The target is restriction endonuclease subunit S from Holdemanella, or possibly one domain of it. The binding site is a largely hydrophobic stretch of its C-terminal helix, together with a neighboring helix and a loop near the N-terminus.

Target sequence: SYYEKFDKCERCINDQIPFEIPNSWCWERLSSFCIINMGSSPKGNSINSDEKGGYEFHQGKSFFSSKHLLKSNVYTNQPTKLCPSSSVLLSVRAPVGKVNIVDRTICIGRGLASIKPFIDFEIELLYYFLTTLEPYFIDHSTGSTFKAITSNIVKECLLPVPPKNEQNRLLVAIKKIFSLLN

The starting design is a 71-residue minibinder with three helices: MTKKEIKQLIAKFAIPSITDEKHAKDFKEKLKEIIEEYKDDEEMQKKLKKVEKAFEEIFKENKEYYDKKKK

All structures and outcomes here are computed, and no affinity is measured.

At the start, the binder's first helix lies against target F19, F129, F178 and L181, and the following loop reaches target P22, W25 and L170. Its third helix runs along the target's C-terminal helix, from L181 back to E166. Each variant alters the running best and is compared with it.

The first variant replaces I with N at position 15, and predicted binding is about the same. The isoleucine rests on target F19 and F129, while the smaller, polar asparagine keeps only F129. The contact with F19 seems dispensable here, and the starting design stays the running best.

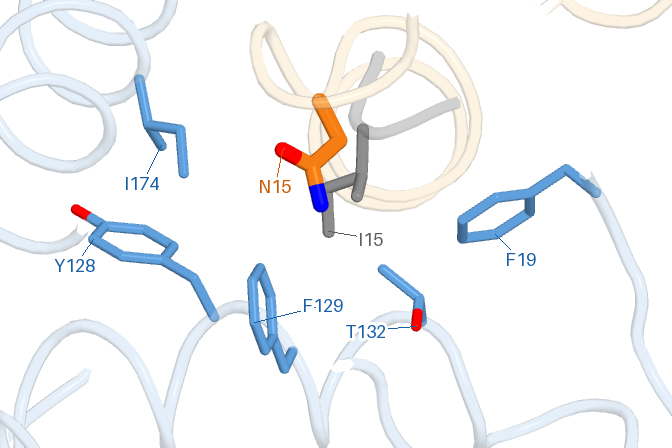
I to N at position 15 near target F19, Y128 and F129, with the old side chain gray, the new one orange and target residues blue. Here and below, any dashes link polar atoms that lie close in one sampled model; the text goes by what most predictions agree on, which may be fewer bonds.

With Y to F at position 66, the modelled interaction gets weaker. The tyrosine lies against target P22 and E166 and hydrogen bonds to W25 and E166. Phenylalanine lacks the hydroxyl and holds no lasting contact. Binder I15 and H23 also leave target F19, so the cost may reflect a wider shift as well as the missing bonds.

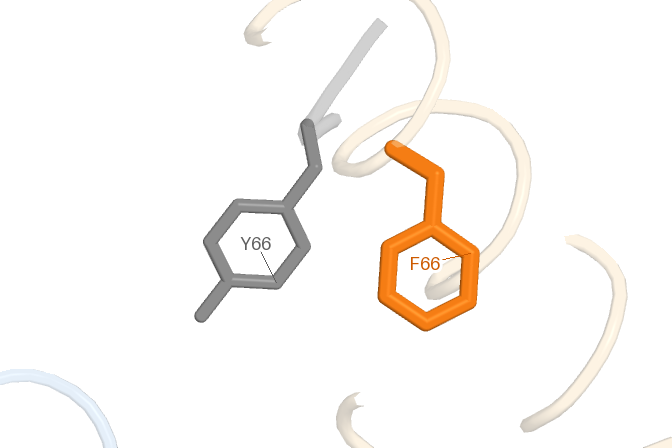
Y to F at position 66, with the old binder laid onto the new pose and no target residue close enough to draw.

Y to T at position 65 leaves predicted affinity essentially unchanged. The tyrosine covers target E166 and R169, which the short threonine no longer reliably reaches. That packing apparently adds little.

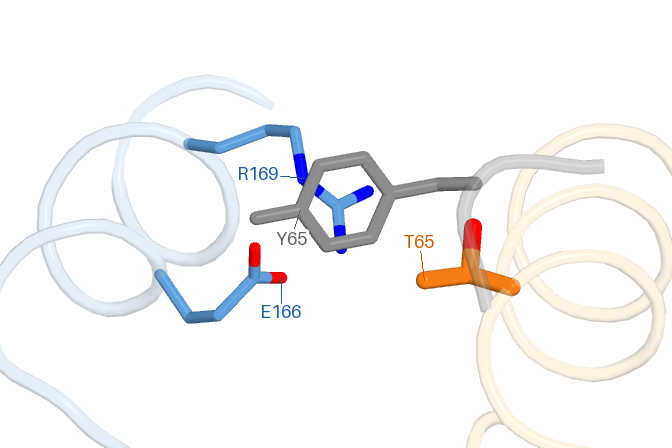
Y to T at position 65, beside target E166 and R169.

The next variant combines P to F at position 16, I to T at position 58 and K to L at position 69, with little change in predicted binding. F16 meets target F19 as the proline does. T58 only grazes target A173 and I177, and L69 gives up the salt bridge to target E166. Binder K7 and K12 gain contacts with target F178 and T132, so gains and losses may cancel.

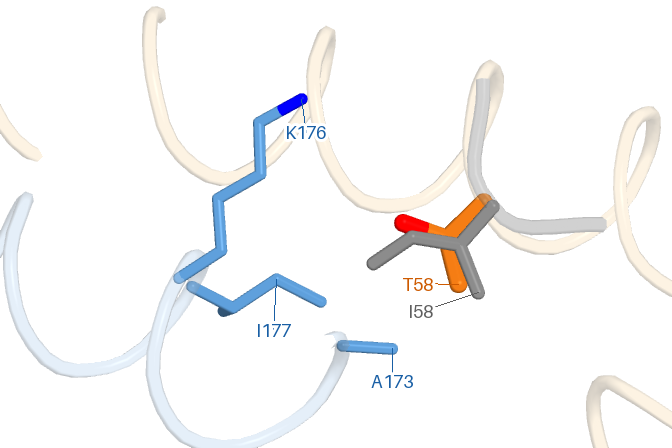
I to T at position 58, near target A173, K176 and I177.

With I to L at position 10, the binder is predicted to bind more tightly. The isoleucine touches target F178 and L181, and the leucine only L181, so the local contacts do not explain the gain. Leucine generally suits helices better and may let this one settle differently: binder I15 trades target F19 for Y128, and binder K12 reaches target P135. This variant becomes the running best.

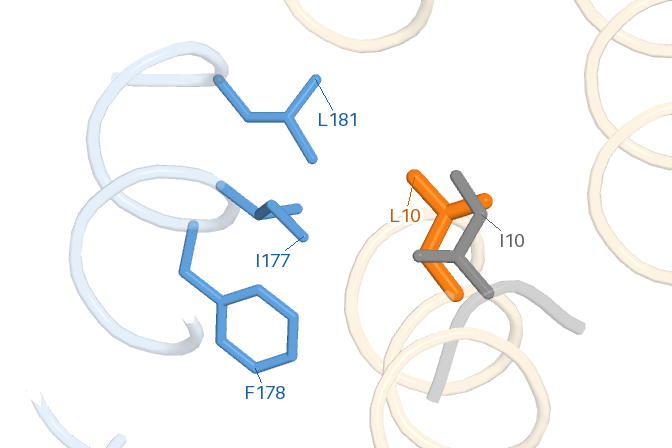
I to L at position 10, near target I177, F178 and L181.

Y to I at position 66 makes no appreciable difference to predicted binding. Isoleucine loses the tyrosine's packing and its hydrogen bonds to target W25 and E166. New contacts, including binder K12 on target F19 and binder I15 on target W25, may compensate. Those hydrogen bonds are evidently not always required, and Y66 stays.

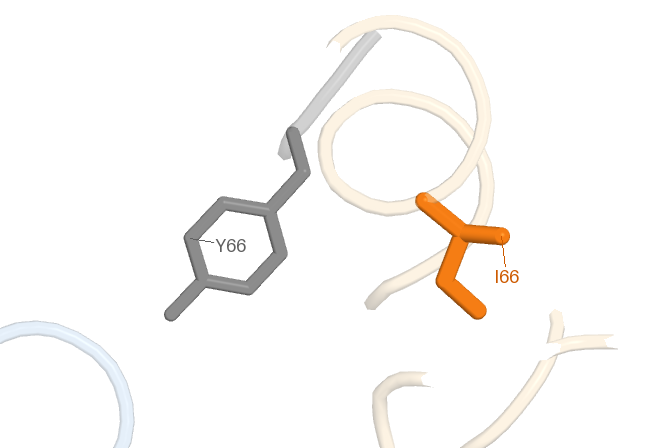
Y to I at position 66, with the old binder laid onto the new pose and no target residue near enough to show.

After K to P at position 50, predicted affinity falls sharply. The lysine rests against target L180, which proline hardly reaches, and binder K7 loses its hydrogen bond to target N182. Proline cannot donate a backbone hydrogen bond, so a disturbed third helix is a likelier cause than the lost packing alone.

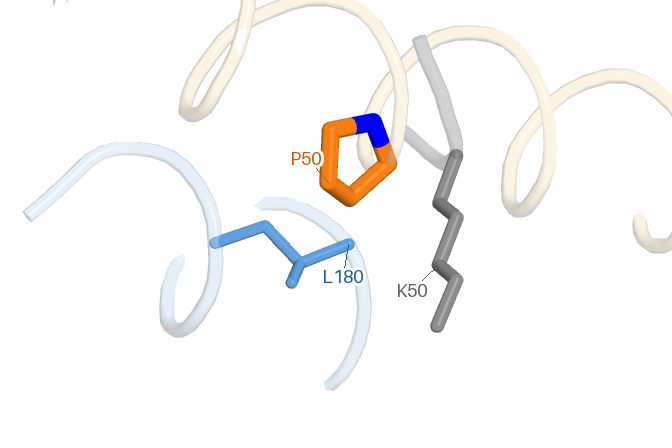
K to P at position 50, beside target L180.

A to E at position 14 is disfavored by the calculation. The alanine just brushes target I177, while glutamate finds no stable partner, and binder I15 loses target Y128 and I174. A charged side chain probably fits poorly against this hydrophobic surface.

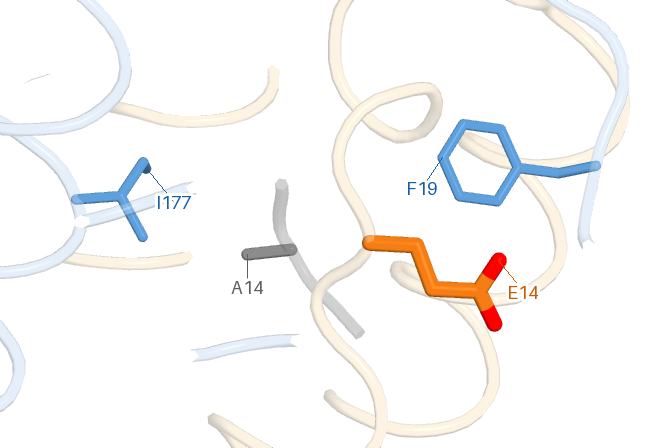
A to E at position 14, near target F19 and I177.

For K to F at position 3, predicted binding is weaker. The lysine lies along target L181 and hydrogen bonds to its backbone, whereas phenylalanine keeps neither contact. Binder K47 also loses its bond to the backbone of target N182. The end of the target chain seems to suit a flexible hydrogen bond donor better than a ring.

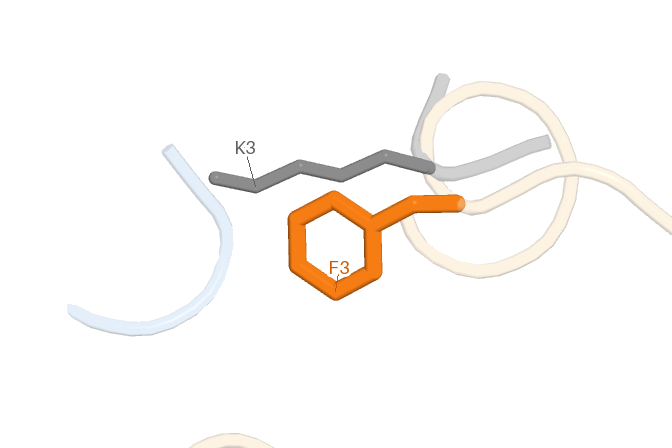
K to F at position 3, with the old binder laid onto the new pose and no target residue within drawing range.

I to P at position 18 leaves the modelled interaction about as strong as before. The isoleucine touches target L170, and proline instead sits against target P22 and W25. This position lies in a loop, where proline is often easier to accommodate than in a helix. I18 is kept.

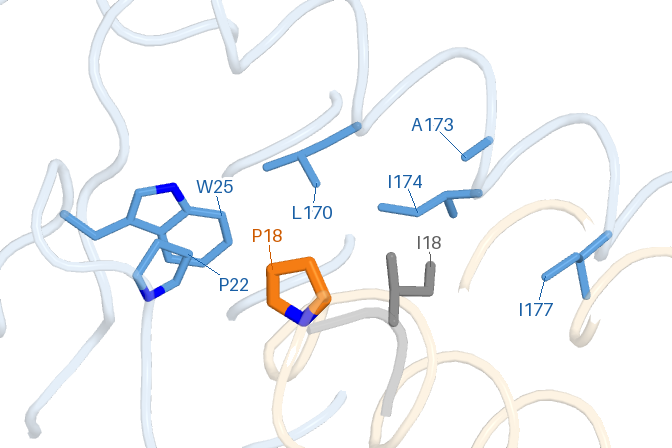
I to P at position 18, near target P22, W25 and L170.

With A to L at position 14, predicted affinity rises. Where alanine scarcely reaches target I177, leucine nestles against both I174 and I177. Binder I15 adds target F19 and L170, and binder V51 adds target I177. Leucine seems to fill hydrophobic space that alanine leaves open and glutamate cannot use. The running best now carries L10 and L14.

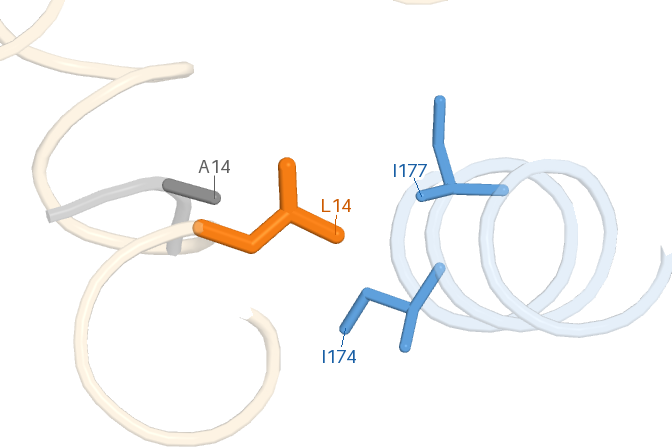
A to L at position 14, beside target I174 and I177.

A variant with P to W at position 16, D to E at position 26 and K to R at position 30 is favored by the calculation. Tryptophan, like proline, touches target F19, while positions 26 and 30 hold no lasting target contact before or after. Binder I18 gains target P22 and W25, and binder L10 gains target I177. Removing a helical proline could help, but no single replacement can take the credit. All three join the running best.

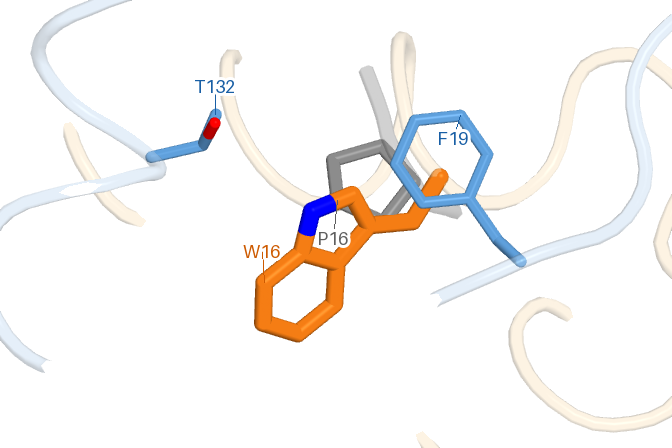
P to W at position 16, near target F19 and T132.

F to K at position 55 makes the modelled interaction weaker. Both side chains only skim target I177, so direct contact explains little. The phenylalanine may support the binder's own core, a role that charged lysine fills poorly. Binder K3 and I6 also lose their hold on target L181.

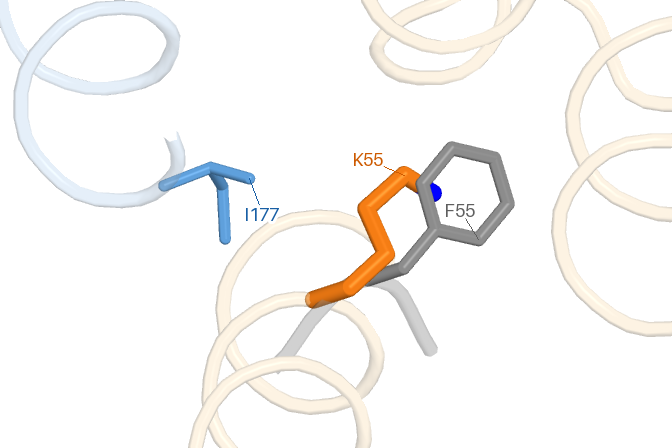
F to K at position 55, near target I177.

Predicted affinity falls with T to I at position 19. The threonine touches target P22, and isoleucine touches W25 instead. Further away, binder I6, K7 and L10 lose target L181, F178 and I177, respectively, although binder L14 and I15 gain contacts. The bulkier loop residue may reseat the first helix unfavorably.

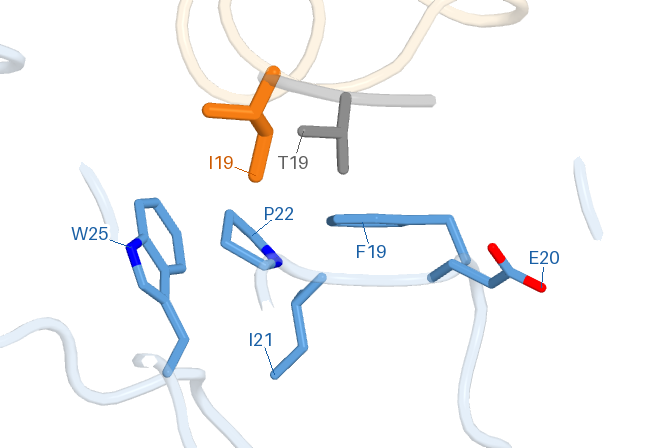
T to I at position 19, beside the target loop containing F19, P22 and W25.

Q to L at position 8, L to Y at position 14 and N to H at position 62 together give far weaker predicted binding. Position 8 goes from no lasting contact to grazing target S66 and Y127. Y14 keeps target I174 but trades I177 for A173, and H62 loses the asparagine's hydrogen bond to target R169. Tyrosine may be too large for the space leucine fills, though the three effects cannot be separated.

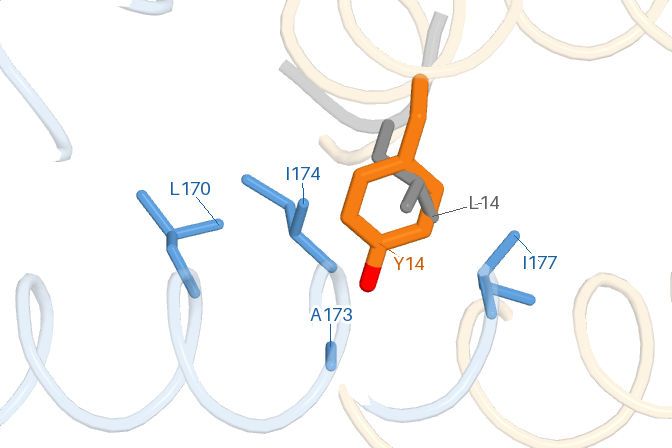
L to Y at position 14, near target L170, A173, I174 and I177.

K to Q at position 12 leaves predicted affinity about level. Both residues lie against target T132, and glutamine adds a hydrogen bond to the backbone of target T131. A bond at the edge of the site may gain little over bonding to water, and K12 remains.

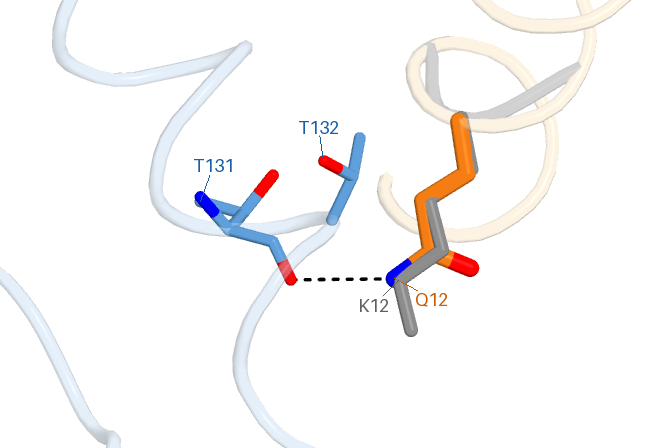
K to Q at position 12, beside target T131 and T132.

The variant with K to I at position 3, L to M at position 10 and Y to N at position 66 is predicted to bind much more weakly. M10 preserves the contact with target I177. However, I3 cannot make the lysine's bond to the backbone of target L181, and N66 loses the bonds to target W25 and E166. Loosening both ends of the interface at once is a plausible cause.

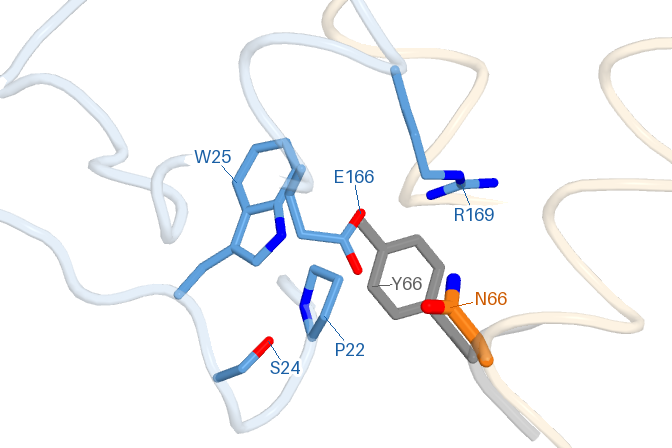
Y to N at position 66, near target P22, W25 and E166.

With W to F at position 16, D to S at position 20 and K to A at position 50, predicted binding is weaker. F16 extends from target F19 to W25, F129, T132 and P160, and A50 sits closer against target L180 than the lysine does. S20, though, loses the aspartate's packing and its hydrogen bond to the backbone of target E20, and binder I6, K7 and L10 shed contacts. These losses may outweigh the broader packing, but no one replacement can be blamed.

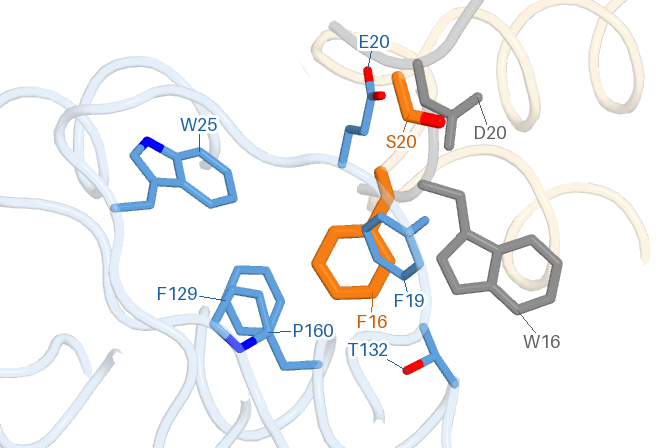
W to F at position 16 and D to S at position 20, near target F19, E20, W25 and F129.

The overall best carries L10, L14, W16, E26 and R30. It is predicted to bind far more tightly than the starting design, with a confidently modelled interface.

Final sequence: MTKKEIKQLLAKFLIWSITDEKHAKEFKERLKEIIEEYKDDEEMQKKLKKVEKAFEEIFKENKEYYDKKKK

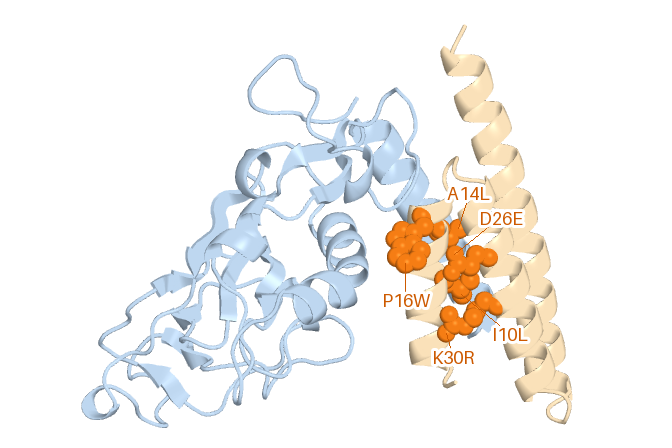
The final complex, with the target pale blue, the binder pale orange and side chains that differ from the start as orange spheres.

The predictions favor a binder that covers the hydrophobic face formed by target I174, I177, F178 and L181. Leucines at binder positions 10 and 14 have the clearest support, with V51 and I58 meeting the same helix from the other side. Binder I15, W16, I18 and T19 extend the interface across target F19, P22, W25 and F129. Position 15 tolerates asparagine in the starting design, and W16 is supported only alongside E26 and R30.

Around this center, the predictions favor keeping lysine at binder position 3 to bond to the target backbone, threonine at 19 and phenylalanine at 55. Binder D20, N62 and Y66 supply further hydrogen bonds, though the first two are changed only in combinations and the last can give way to isoleucine without predicted loss. Positions 12, 18 and 65 each tolerate the replacement tried. The calculation disfavors proline at 50 within the third helix, glutamate at 14, lysine at 55, isoleucine at 19, and phenylalanine at 3 or 66.